Reshaping a minibinder against a YgiT-type zinc finger protein

The surface this binder covers is an exposed strand edge, with a neighboring patch of hydrophobic, acidic and cysteine residues, on a YgiT-type zinc finger protein from a Deltaproteobacteria bacterium. The 73-residue binder meets it mainly with two strands and a helix. All structures and outcomes here come from computation, so a swap's standing reflects prediction and no binding measurement.

Target sequence: MKTMPGKCSQCGSRTYSGRTTMQTDLIEIQNIPCTVCQECGEEQIGQRVQKNIDKLLERAGKGKLKTRVVVM

Starting binder: GALERLIVRIVRVRRRRRGRRAVIVVVDIYRRRDDYIVRFIRRRGGIRTRAELTVDEREAARILAAARRRARQ

Folding the sequences together gives this model.
């Protein structure tokens, strides 16, 4: 374990839990759980959440979504 | 409007490459009744993200101080 809970893996600074909105040219995904480093601004998204995002992006790229905005 | 908006240049060291690159982040801080909203707005390639935190006054001050330090670099 290289970092303490609540610490940024890139720089070791304090992180905060929050929500983010990801906007692409095809789709906007809202209410994504994440952490944000106060020093470097890096957003970290858990692997399970990232997998769900990847599925949405794949469907959007294939034209299989009827909506432009998805709330998680 | 935001109580404070800072445009922050953050230099990132890429783990698999030795090169560095700057990432521009906009930090907006808003006051709400008993807490603060802090937004981090980033763009990477064709993807824009807007992260939002709800924090108390002490936390907001800490984030603002860190953002100001980064903006001077």
């Amino acid at each position: 374990m290289k970092t303490m809970p609540g610490k940024c893996s890139q720089c070791g600074s304090r992180t905060y839990s929050g929500r983010t909105t990801m906007q692409t040219d095809l789709i906007e995904i809202q209410n994504i759980p994440c952490t944000v480093c106060q020093e470097c601004g890096e957003e970290q998204i858990g692997q399970r959440v990232q997998k769900n995002i990847d599925k949405l992006l794949e469907r959007a790229g294939k034209g299989k979504l009827k909506t432009r905005v998805v709330v998680m | 409007g935001a109580l404070e908006r800072l445009i922050v240049r953050i230099v990132r060291v890429r783990r698999r490459r030795r090169g560095r690159r700057a990432v521009i982040v906009v930090v907006d801080i808003y006051r709400r009744r008993d807490d603060y909203i802090v937004r981090f707005i980033r763009r990477r390639g064709g993807i824009r993200t807007r992260a939002e935190l709800t924090v108390d006054e002490r936390e907001a001050a800490r984030i603002l101080a860190a953002a100001r330090r980064r903006a001077r670099q």

Each trial is compared with the parent sequence, meaning the best design so far. Residues belong to the binder unless marked as the target's.

Trial 1 swaps R to K at position 42, R to H at 48 and E to F at 59. R42 forms a salt bridge with target E42, R48 pairs backbones with target Q23, and E59, on the helix, lies against target Y16. The variant scores far below the parent sequence. It has no reliable modelled placement, so no single swap can be blamed.

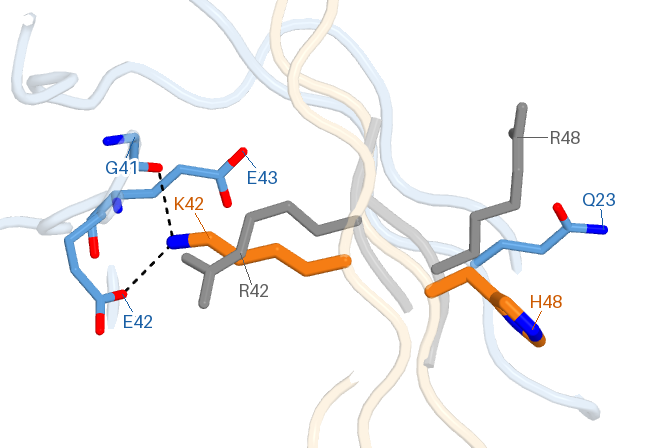
R to K at 42 and R to H at 48 near target Q23 and E42, with old side chains gray, new ones orange and target residues blue. The close-ups each come from a single predicted structure, whose polar contacts are dashed; the text follows the consensus of the predictions, so the two can differ.

Trial 2 combines R to E at position 48, T to S at 49 and E to F at 59. Alongside those contacts of R48 and E59, T49 touches target M22 and hydrogen-bonds to target E43. The set is predicted to diminish binding sharply. E48 keeps only the backbone pairing, S49 loses target M22, and F59 trades target Y16 for Q38. Threonine's missing methyl group may be part of the cost.

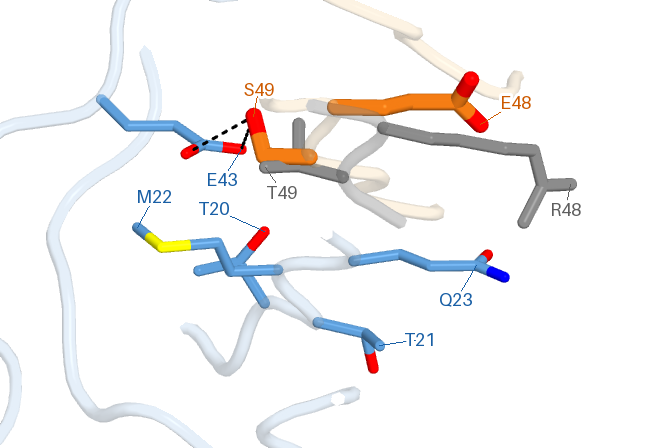
T to S at 49 and R to E at 48, with target M22, Q23 and E43.

Trial 3 changes R to V at position 14, a first-strand site with no consistent target contact. This scores above the parent sequence and replaces it. V14 rests against target C40, probably because a compact nonpolar side chain suits the cysteine better than a long, charged one.

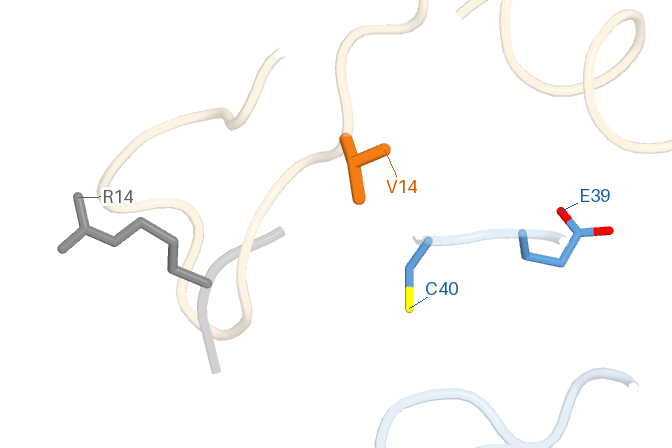
R to V at 14 beside target E39 and C40, with the old binder overlaid on the new pose.

Trial 4 makes R to I at position 12, A to V at 51 and L to F at 53. R12 hydrogen-bonds to the backbone of target E39, A51 contacts target T20, V36 and E43, and L53 touches target Y16 and V36. Together they are expected to hurt badly. I12 loses its contact, V51 retains only target V36, F53 leaves target Y16 for Q38, and E52 unpairs from target R19. Crowding at 51 could be lifting the strand.

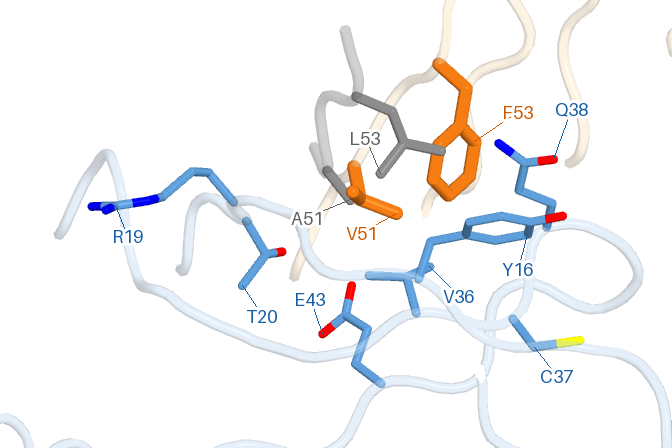
A to V at 51 and L to F at 53, with target Y16, T20, V36 and E43.

Trial 5 swaps R to D at position 16, in a loop that grazes target E42. The score is about level, and the parent sequence stays. D16 has no lasting contact, which suggests that charge matters little here.

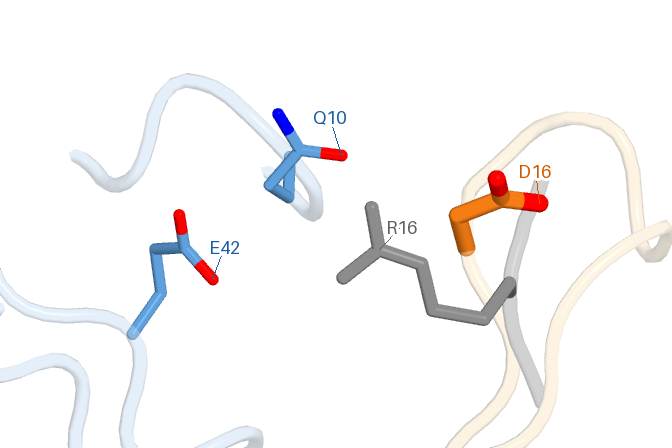
R to D at 16 near target Q10 and E42.

Trial 6 alters the fourth strand with R to L at position 50, L to F at 53 and V to Y at 55. R50 makes backbone hydrogen bonds with target T20 and T21, L53 sits on target Y16 and V36, and V55 brushes that tyrosine. The result scores far below the parent sequence. Without a trustworthy pose, the cause remains open.

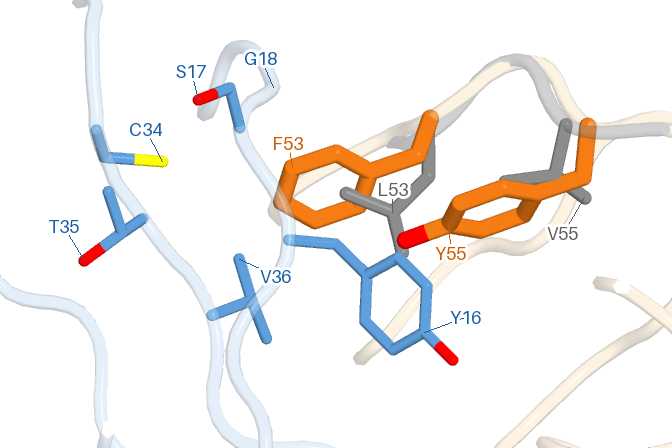
L to F at 53 and V to Y at 55 near target Y16 and V36, overlaid on the earlier pose.

Trial 7 is R to K at position 17, a loop residue with no regular target contact. Predicted binding is essentially unchanged, and the swap is not kept. Lysine preserves the charge and likewise stays clear of the target.

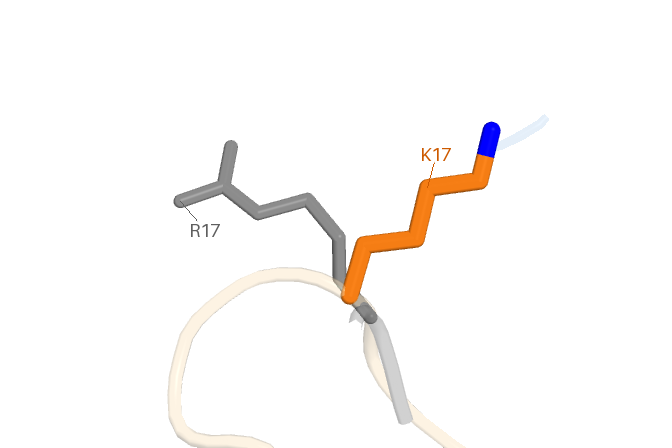
R to K at 17, with no target residue close enough to draw.

Trial 8 brings V to L at position 14, V to I at 25 and R to K at 42. V14 touches target C40, V25 just reaches it, and R42 engages both the backbone of target G41 and the charge of target E42. The combination is expected to hurt. L14 loses the cysteine, I25 changes little, and K42 keeps only the salt bridge. Arginine's broad, flat head may manage two jobs that lysine cannot, though the loss at 14 could also count.

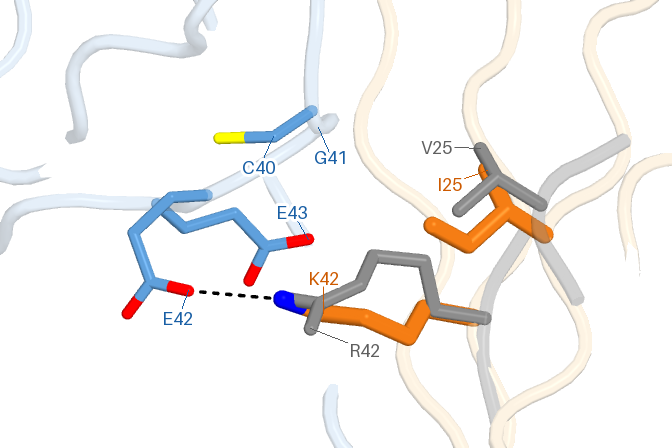
R to K at 42 and V to I at 25, with target C40, G41 and E42.

Trial 9 swaps E to P at position 52, where the backbone pairs with target R19. A large drop in binding is predicted, and the complex cannot be modelled with confidence. Proline has no amide hydrogen and distorts strands, so it probably breaks the pairing.

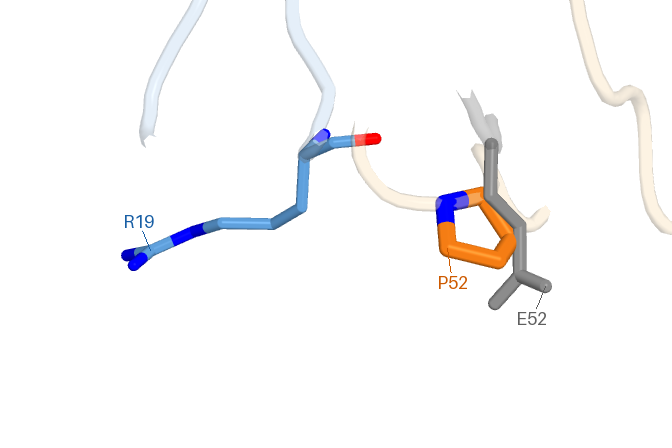
E to P at 52 beside target R19, overlaid on the earlier pose.

Trial 10 puts E to G at position 52, the same partner of target R19. It scores well below the parent sequence, by a wide margin. G52 hardly reaches that arginine, and the binder shifts. Glycine can make backbone hydrogen bonds, but its flexibility likely loosens the strand.

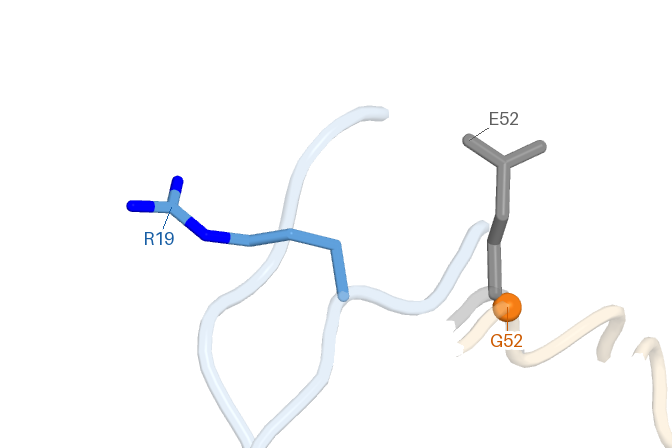
E to G at 52 beside target R19.

Trial 11 joins E to P at position 52 with E to Y at 59 and R to Q at 69. The old residues contact target R19, Y16 and E39 respectively, the last through a salt bridge. This is expected to hurt greatly. No dependable pose emerges, as with proline alone, so little is learned about the helix swaps.

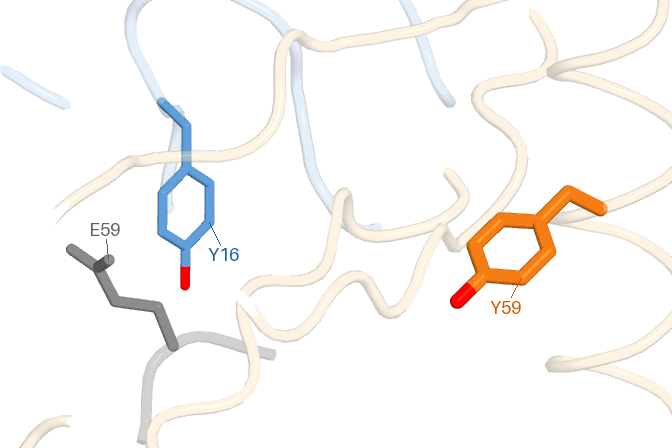
E to Y at 59 near target Y16, overlaid on the earlier pose.

Trial 12 changes R to Y at position 12, which hydrogen-bonds to the backbone of target E39. The swap is predicted to boost binding and joins the parent sequence. Y12 keeps that bond and also lies against the glutamate. The added ring contact appears to outweigh the salt bridge that R70 loses with the same target residue.

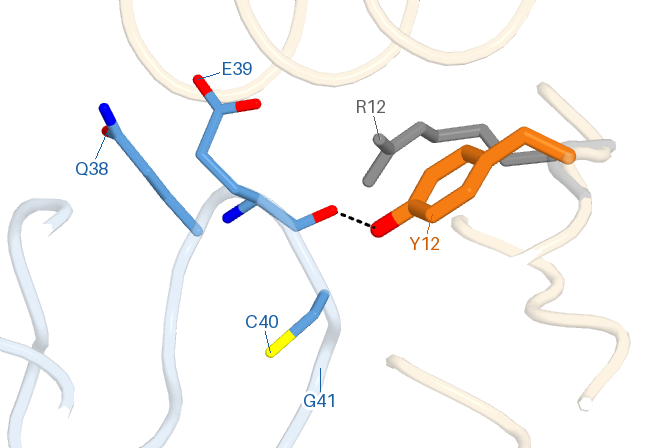
R to Y at 12 beside target E39 and C40.

Trial 13 repeats R to D at position 16, which now has no stable target contact. It scores about even with the parent sequence and is set aside. D16 is also out of contact, and new bonds from R42 to target C40 and E43 bring no evident gain.

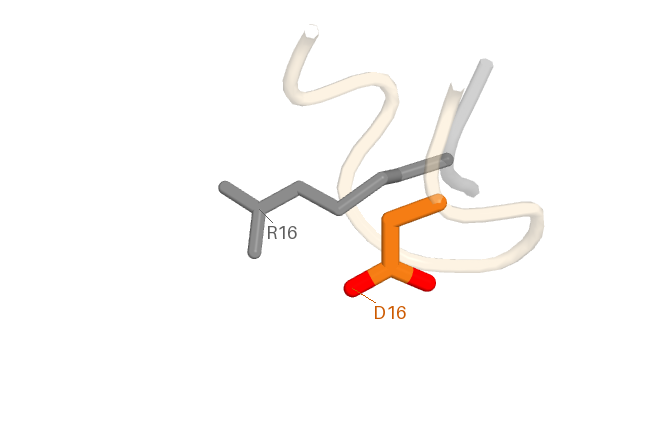
R to D at 16, with no target residue within drawing range.

Trial 14 makes I to P at position 24, L to F at 53 and I to V at 63. I24, in the second strand, has no persistent target contact, L53 touches target Y16 and V36, and the helix residue I63 also meets target Y16. The trio is expected to help, and all three carry forward. F53 spans target Y16, V36 and Q38, V63 only skims target Q38, and P24 stays off the target. The smaller valine may make room for the ring, which appeared beside I63 in two poorly scoring trials, but no swap is isolated.

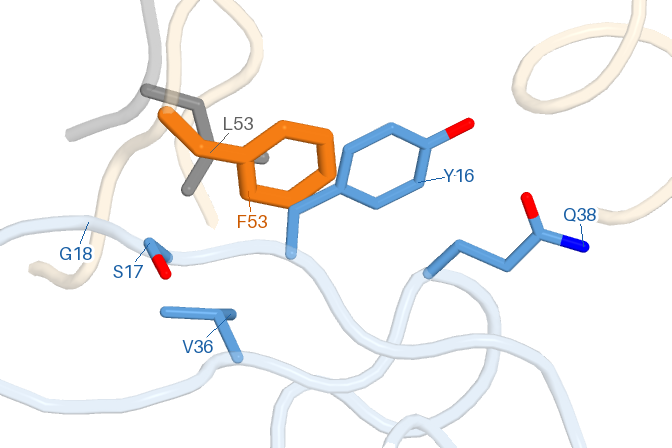
L to F at 53 among target Y16, V36 and Q38.

Trial 15 tries V to M at position 14, R to N at 42 and E to W at 59. V14 rests on target C40, R42 holds target G41, E42 and E43, and E59 touches target Y16. The variant falls far below the parent sequence in score. M14 and W59 both reach more of the target, while N42 makes only faint contacts. Losing the salt bridges to both target glutamates plausibly outweighs the extra packing.

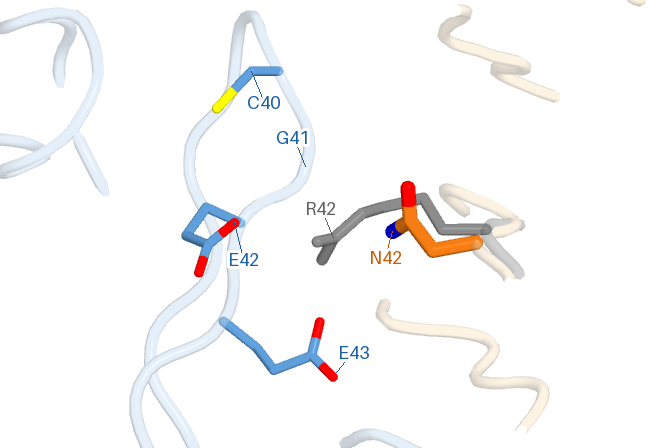
R to N at 42 near target G41, E42 and E43.

Trial 16 swaps A to D at position 51, tucked against target T20, V36 and E43. This is predicted to diminish binding severely, and leaves no credible pose. Aspartate probably forces a negative charge into a tight space beside a glutamate.

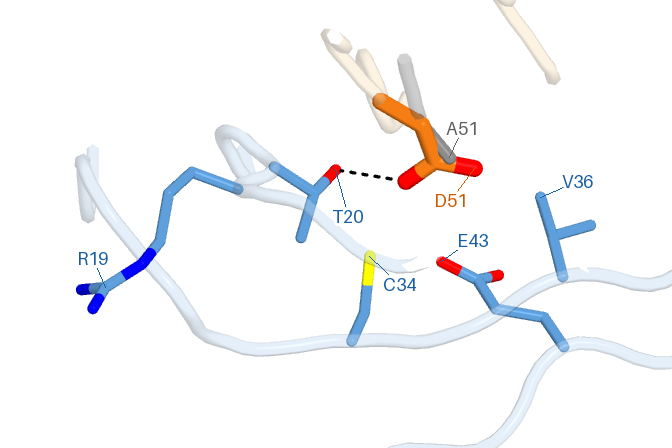
A to D at 51 facing target T20, V36 and E43.

Trial 17 combines R to L at position 17, G to S at 46 and A to H at 51. In the loops, R17 grazes target Q10 and G46 skirts target Q23 to D25, while A51 sits in the niche just described. The score lands far below the parent sequence. L17 makes no steady contact and S46 changes little. H51 hydrogen-bonds to target E43, but E52 unpairs from target R19, as it did with V51. Bulk at 51 again seems to pry the strands apart.

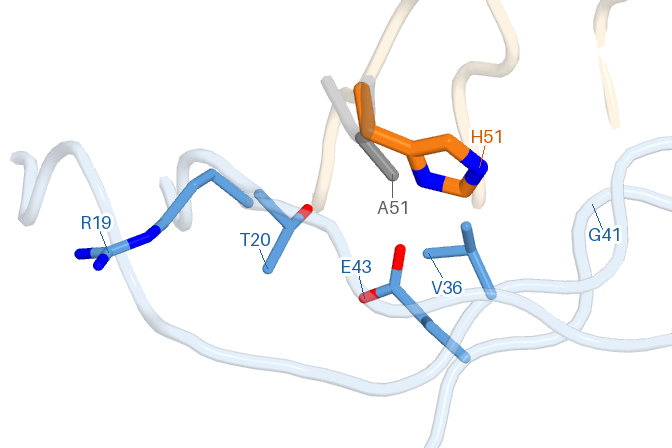
A to H at 51 with target R19, T20, V36 and E43.

Trial 18 is R to Y at position 48, which pairs backbones with target Q23 and makes a further hydrogen bond to it. No real change in binding is predicted, so arginine stays. Y48 keeps only the backbone pairing, which is apparently the part that matters.

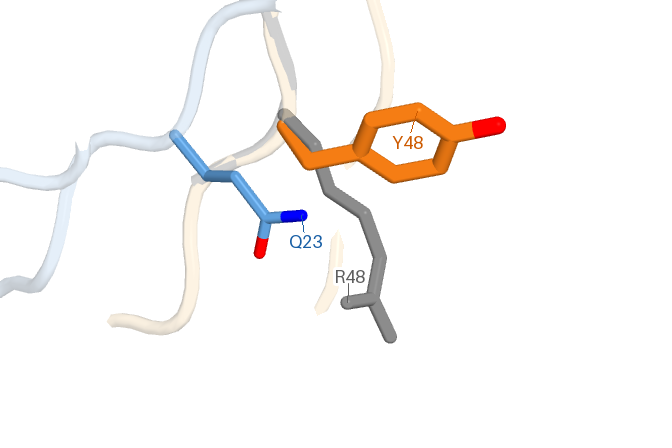
R to Y at 48 beside target Q23.

Trial 19 makes E to I at position 52, V to R at 63 and R to K at 70. E52 pairs with target R19, V63 skims target Q38, and R70 again forms a salt bridge with target E39. These swaps are expected to hurt heavily, and the pose becomes uncertain. Isoleucine usually suits strands, so the explanation for proline or glycine does not transfer, and the contacts identify no culprit.

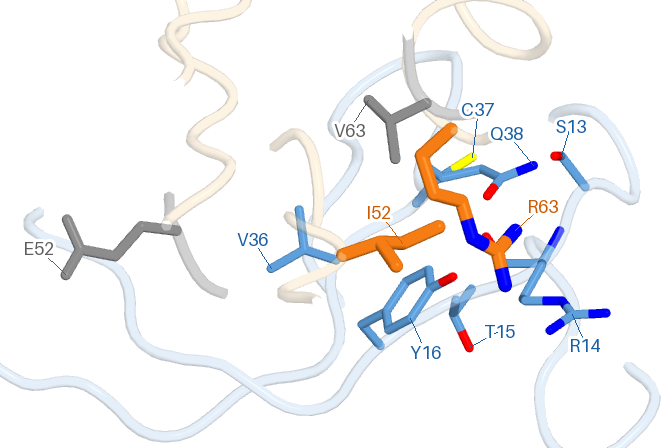
E to I at 52 and V to R at 63 near target Y16, V36 and Q38, overlaid on the earlier pose.

The best design is the one from trial 14, carrying Y12, V14, P24, F53 and V63. It scores far above the start, with a confidently predicted interface.

Final binder: GALERLIVRIVYVVRRRRGRRAVPVVVDIYRRRDDYIVRFIRRRGGIRTRAEFTVDEREAARVLAAARRRARQ

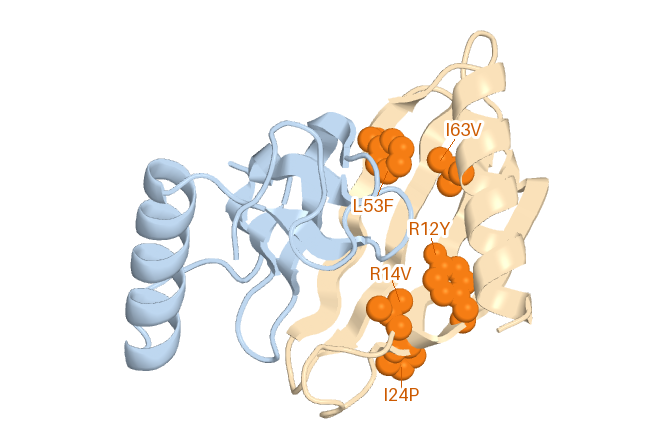
The whole final complex, with the target pale blue, the binder pale orange and side chains that differ from the start as orange spheres.

For this target, the predictions favor an unbroken strand whose backbone at 48, 50 and 52 pairs with target Q23, T21 and R19. Position 48 accepts arginine or tyrosine, while glutamate is the only residue that scores well at 52. Between them, the models prefer threonine at 49, against target M22 and E43, and a small alanine at 51.

Around that strand, they favor tyrosine at 12 by target E39, valine at 14 on target C40, and arginine at 42 for target G41, E42 and E43. Phenylalanine at 53 covers target Y16, V36 and Q38, though its support comes only in company with P24 and V63. The loop swaps tried alone at 16 and 17 make little difference. The clearest things to avoid are proline or glycine at 52 and aspartate at 51. Larger residues at 51, replacements for R42 and aromatics at 59 also look unfavorable, but appear only in combined swaps.